Designing a minibinder for a Frateuria DUF3887 domain-containing protein

A phenylalanine sits on a helix of our target, a DUF3887 domain-containing protein from Frateuria, and several side chains of a 64-residue minibinder gather around it. The structures and binding effects we discuss are all computed predictions, not measurements.

Target sequence: MRTSTLLALSLACIASGPGHASALGDQCLALAPKFTEAFVSGDYAGAHRELDGFARAMASPESLKSDWADMNREFGAYVSHGKPVVFQDDGRDAFIRTPMTFARRTVTVQVVCSRDTHGRIGSLAFL

Starting binder: MSLFLVAVRHNPRAYLEYVVDGVRRVVRASDVSEDDVRRLPDGRVEYRHDGRWREIVKLHVRPQ

Structure prediction before any mutation:
Amino acid sequence: MRTSTLLALSLACIASGPGHASALGDQCLALAPKFTEAFVSGDYAGAHRELDGFARAMASPESLKSDWADMNREFGAYVSHGKPVVFQDDGRDAFIRTPMTFARRTVTVQVVCSRDTHGRIGSLAFL
Amino acid sequence: MSLFLVAVRHNPRAYLEYVVDGVRRVVRASDVSEDDVRRLPDGRVEYRHDGRWREIVKLHVRPQ
Repeated sequence: MRTSTLLALSLACIASGPGHASALGDQCLALAPKFTEAFVSGDYAGAHRELDGFARAMASPESLKSDWADMNREFGAYVSHGKPVVFQDDGRDAFIRTPMTFARRTVTVQVVCSRDTHGRIGSLAFL
Repeated sequence: MSLFLVAVRHNPRAYLEYVVDGVRRVVRASDVSEDDVRRLPDGRVEYRHDGRWREIVKLHVRPQ
């Protein structure tokens, strides 16, 4: 009668879901909204702090502010952003995408975190 | 169309263009260590090549 062997079912449940993010992907999923929420709220220093050394050199709080102004001019006023999703995660790099809606257009905020920089954000693009 | 490429180290077609003695050279962004890039107080960005800091003059993405 105990053929249901919870042990066997437990082992099958242990077969992680195919989309189980690596530790890197989980960390990047947590960082992406920190960046996005700081950025849209005008906390450019806070957004900048989430970047790794490469990205922090290539961007500044001032350049992020300028980019934000340009986006609001090009796409209309910011409206909202959605939930982050893992687009790609190979354990070396995790690509997180968040939809961002402006009055005239929706774009995708993509951040990429790398294992090589301890899971911090090394790339940032609005697609 | 890609609209705002702020930092694109993970794009395999992204390159940093830097200057050595007045000559422009390139390096693939994905090959650059974060320890070899810095932003100066005046906003210029530099790349360390052969132990020396060189001014980065452009970040660009080559077409496919």

That phenylalanine is target F54, with target A55, A57 and M58 on the same helix. Nearby, the binder's first strand pairs with the backbone of target L124 and F126. Each variant is made from the incumbent, the best design so far, and compared with it. Residues belong to the binder unless marked as the target's.

1. L59, on the seventh strand, rests against target M58. Is L59→H likely to gain or lose affinity? Prediction: likely to lose a great deal. No reliable binding arrangement emerges, so we have no new contacts to explain the loss.

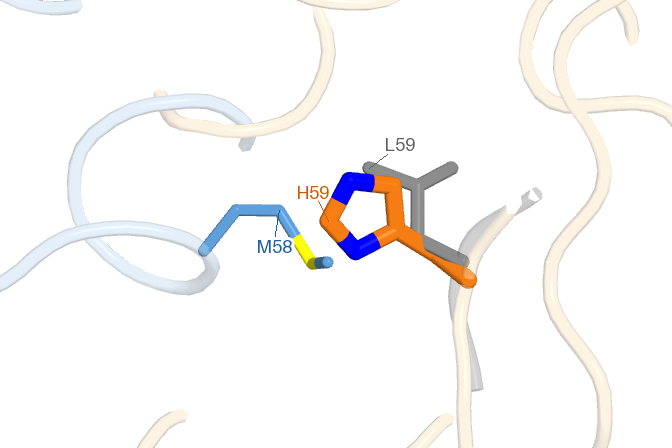
L59→H overlaid on the earlier pose near target M58, with the old side chain gray, the new one orange and the target blue. The close-ups each come from a single predicted structure, whose polar contacts are dashed; a bond that most other predictions lack is treated as absent in the text.

2. S2, in the opening loop, only grazes target L127. Is S2→R likely to strengthen binding? Prediction: yes, and this becomes the incumbent. R2 forms salt bridges with target D70 and E74, suggesting that a long, positive side chain reaches an acidic patch that serine cannot.

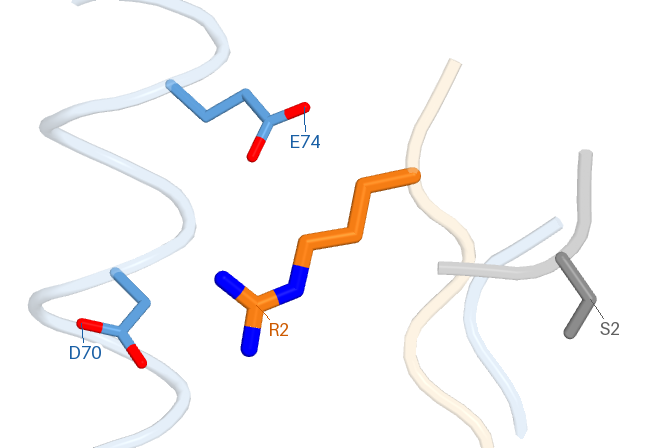
S2→R with target D70 and E74.

3. Next along the loop, L3 lies against target L127. Does L3→D damage binding? Prediction: it doesn't; binding is about the same, and the incumbent stays. D3 keeps that contact and pairs with target R105, but R2 loses its bridge to target D70. The gain and loss may cancel.

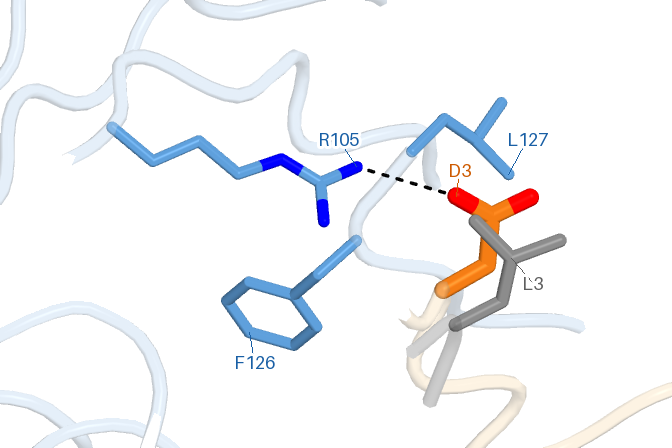
L3→D with target R105, F126 and L127.

4. A7, on the first strand, touches target A55 and pairs with target L124; loop residue V8 brushes target S123; R39, on the fourth strand, hydrogen-bonds to the backbone of target A57. Is a variant with A7→L, V8→L and R39→L worth synthesizing for tighter binding? Prediction: no, it probably binds far worse. The binder sits differently, those hydrogen bonds disappear, and the three leucines hardly meet the target. This variant alone cannot apportion the blame.

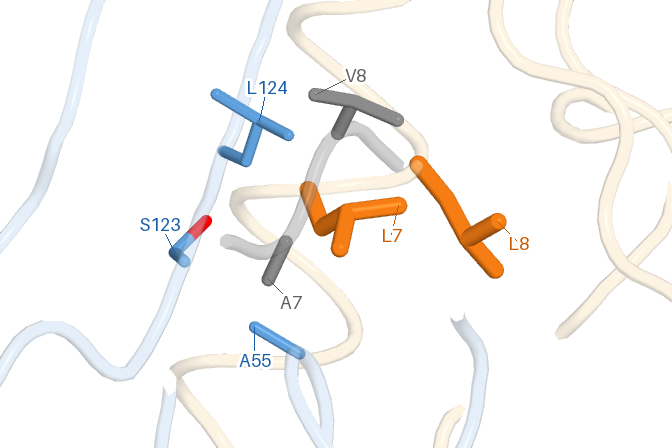
A7→L and V8→L with target A55, S123 and L124.

5. R2 bridges to target D70 and E74, loop residue R9 contacts target F54 and S123, and R39 bonds to target A57. Should we expect R2→V, R9→M and R39→M together to boost binding? Prediction: no, expect a steep decline. No convincing complex forms. Losing three positive charges and their polar contacts is a plausible cause, though the effects cannot be separated.

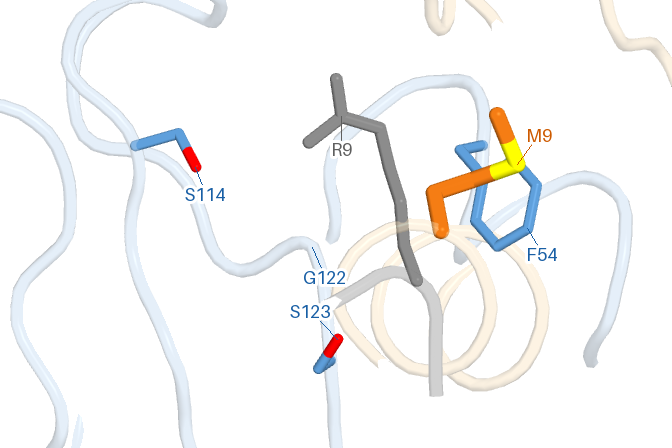
R9→M overlaid on the earlier pose near target F54, S114 and S123.

6. L3 touches target L127, V8 skims target S123, and H60, on the seventh strand, has no lasting target contact. Are L3→D, V8→Q and H60→Y together likely to gain or lose affinity? Prediction: likely to gain, and all three carry forward. D3 bridges to target R105, Q8 hydrogen-bonds to the backbone of target L124, and L16 picks up target M58, while Y60 has no steady partner. Since L3→D alone looks neutral, the gain presumably needs at least one of its companions.

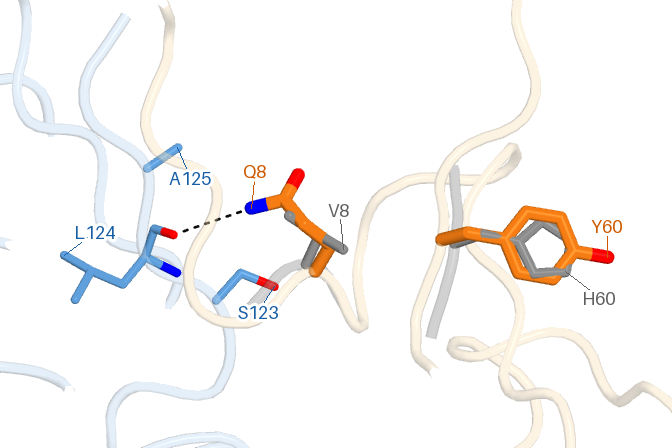
V8→Q and H60→Y with target S123, L124 and A125.

7. Loop residue A29 just reaches target F54. Is A29→L likely to strengthen binding? Prediction: no, it probably weakens it greatly. Leucine does settle against target F54, but L16 loses that contact, and R9 and H10 lose hydrogen bonds to target S114. The extra bulk seems to displace useful neighbours.

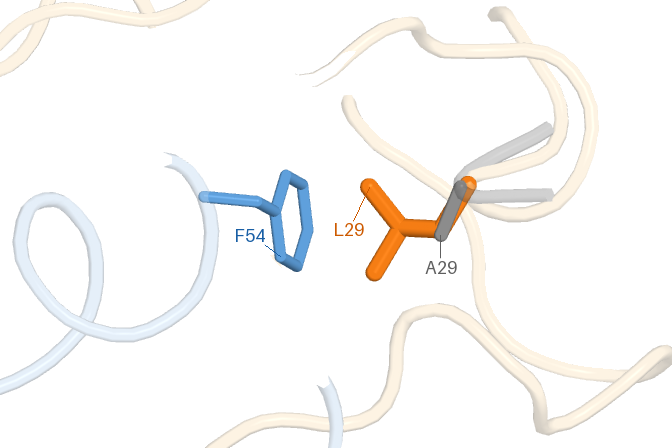
A29→L with target F54.

8. A7 now nestles against target F54 and A55 while pairing with target L124. Does A7→F damage binding? Prediction: it does; binding suffers. The ring touches more residues, including target L51, M58 and A59, yet this position's backbone hydrogen bond goes, as does the bridge from R2 to target E74. A large side chain may pry the paired strands apart.

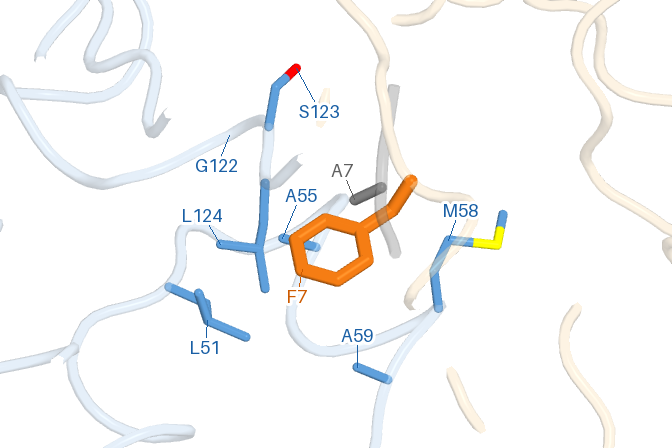
A7→F with target L51, A55, M58, A59 and L124.

9. V37, on the fourth strand, lies against target F54 and A57. Is V37→F worth making for tighter binding? Prediction: no, it probably binds much worse. F37 keeps only target F54, which V32 no longer touches, and R9 loses its bond to target S114. Compact valine apparently fits this stretch of helix better than a ring does.

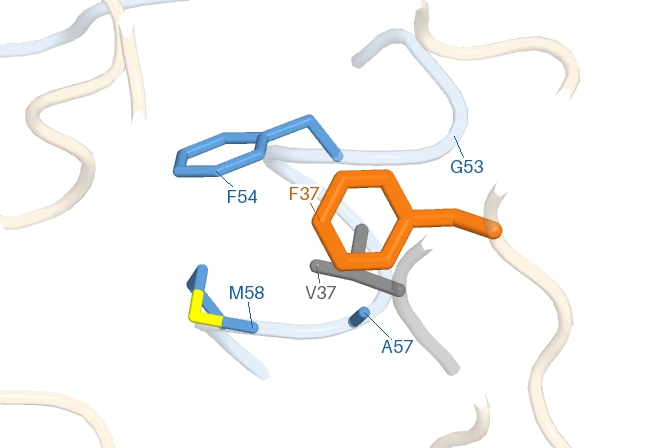
V37→F with target G53, F54, A57 and M58.

10. D3 pairs with target R105 and touches target L127. Should we expect a boost from D3→G? Prediction: no, expect binding to decline. Both contacts vanish, and glycine merely brushes target D67 and M71. Given that leucine and aspartate fare alike earlier, the cost may lie in a looser loop with no side chain, as much as in lost charge.

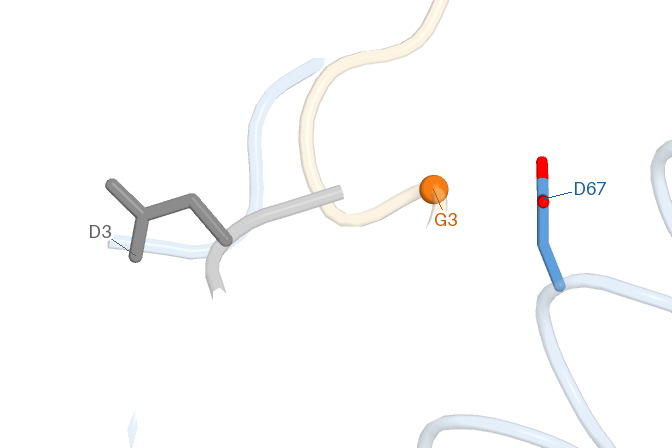
D3→G with target D67.

11. Loop residue E34 hydrogen-bonds to the backbone of target G53 and touches target T117, but lies near another negative charge, target D52. Would E34→Y gain or lose affinity? Prediction: likely a large loss. Tyrosine meets target D116 and T117 and makes a backbone bond with target F54, while the bond to target G53 disappears. Glutamate's fit may outweigh any repulsion.

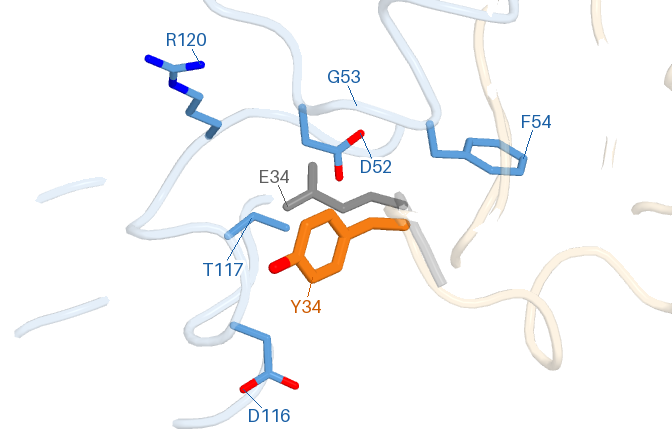
E34→Y with target D52, G53, F54, D116 and T117.

12. Return to A7, beside target F54 and A55 and paired with target L124. Is A7→L alone likely to strengthen binding? Prediction: no, it probably weakens it severely. The binder shifts, L7 only grazes target F54, and M1, D3 and F4 each lose a contact. As with phenylalanine, room seems to be lacking, which could also account for variant 4.

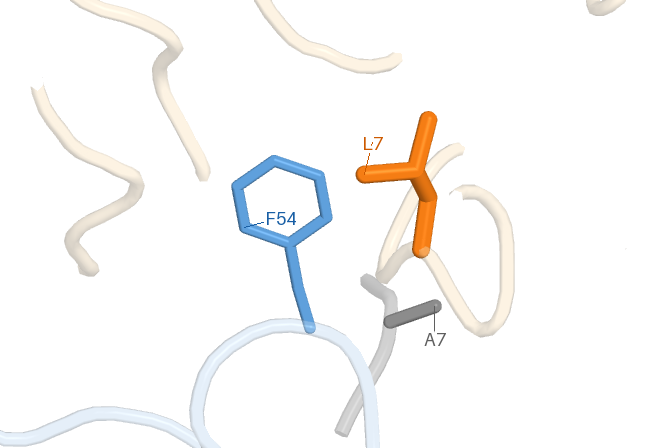
A7→L with target F54.

13. V45, on the fifth strand, touches target A57. Does V45→I harm binding? Prediction: it doesn't; binding holds roughly steady, and the incumbent keeps valine. Isoleucine reaches target M58 as well, so the extra carbon appears to fit without adding much.

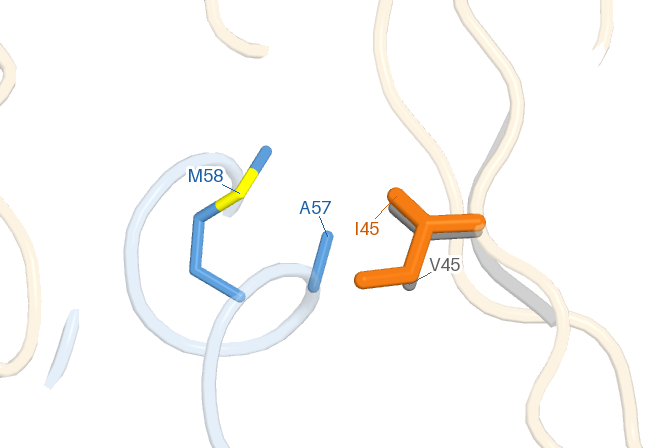
V45→I with target A57 and M58.

14. L59 still rests against target M58. On the present incumbent, is L59→H worth synthesizing for tighter binding? Prediction: yes, likely worth it, and it becomes the incumbent. H59 contacts both target F54 and M58, and A29 closes on target F54, although Q8 loses its bond to target L124. Compare variant 1: the change is identical, but the binder now differs at positions 2, 3, 8 and 60. Perhaps those changes steady the complex enough for the histidine ring to settle; the contacts alone do not explain the reversal.

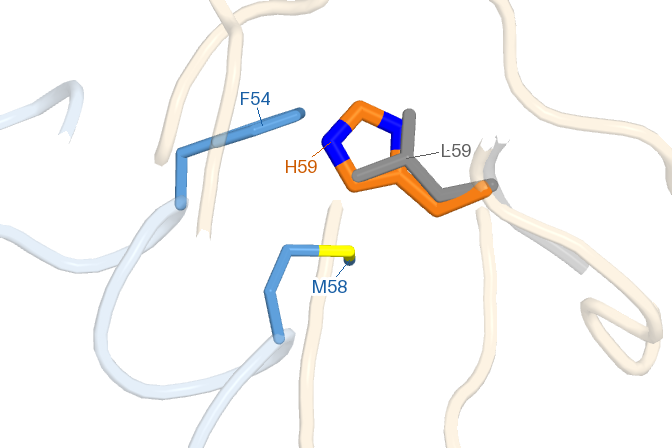
L59→H with target F54 and M58.

15. M1, at the chain's start, touches target R105; D3 bridges to that same arginine; A7 sits against target F54, A55 and M58. Should we expect M1→G, D3→I and A7→E to boost binding? Prediction: no, expect a sharp fall. E7 preserves the strand pairing, but G1 makes little contact and I3 cannot form a salt bridge. The bridges from R2 to target E74 and from R9 to target D116 also go. These losses, and a charge in nonpolar surroundings, may share the blame.

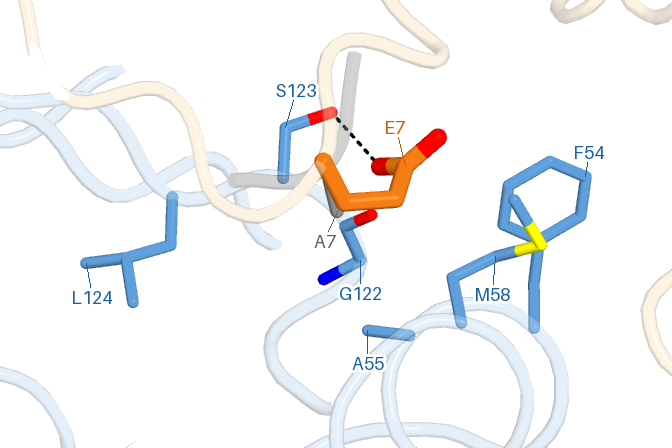
A7→E with target F54, A55, M58, S123 and L124.

16. Q8 lightly touches target F54 and S123 to A125; loop residue H10 hydrogen-bonds to target D93, S114 and S123; L16, on the second strand, meets target F54 and M58. Are Q8→G, H10→G and L16→F together likely to gain or lose affinity? Prediction: likely to lose heavily. The binder finds no dependable placement. Removing the histidine's hydrogen bonds is one suspect, but a floppier loop or crowding by the new ring could also contribute.

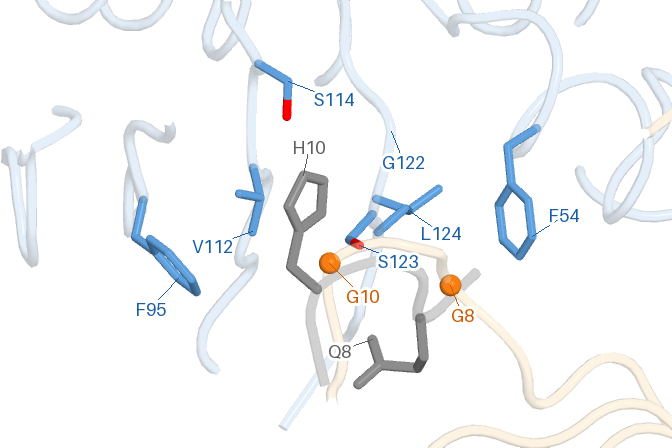
H10→G and Q8→G overlaid on the earlier pose near target F54, V112, S114 and S123.

The best design overall is variant 14, which carries S2→R, L3→D, V8→Q, L59→H and H60→Y. It is predicted to bind far better than the starting binder, with a confidently modelled interface.

Final binder: MRDFLVAQRHNPRAYLEYVVDGVRRVVRASDVSEDDVRRLPDGRVEYRHDGRWREIVKHYVRPQ

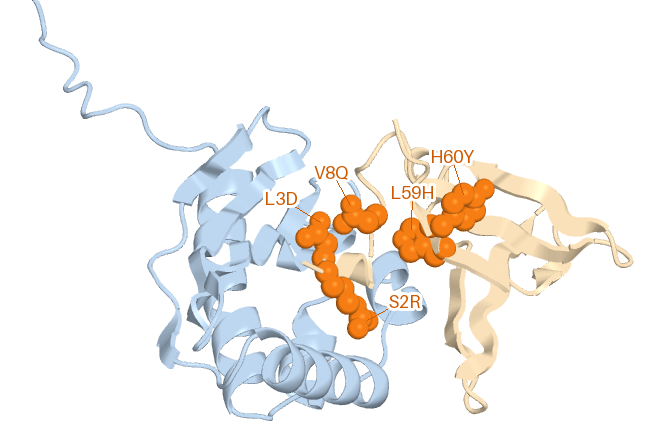
The whole final complex, with the target pale blue, the binder pale orange and side chains that differ from the start as orange spheres.

So what does this target want? The predictions favor a binder strand paired with target L124 and F126 through F4, V6 and A7, with the ring of F4 against target M71 and F75. Position 7 does best small: every variant with something larger than alanine there fares worse.

Around that strand, they favor polar partners. Arginine at position 2 faces target D70 and E74, and position 3 does better with a side chain, here an aspartate beside target R105, than with glycine. The best design also keeps the hydrogen bonds of R9, H10, E34 and R39, though of these only E34 is tested alone.

Over target F54, A57 and M58, the predictions favor the modest nonpolar side chains already present at L16, A29, V32, V37 and V45, with histidine at 59 helping only in the later background. They argue against adding bulk at 7, 29 or 37, putting tyrosine at 34, or stripping several polar contacts at once.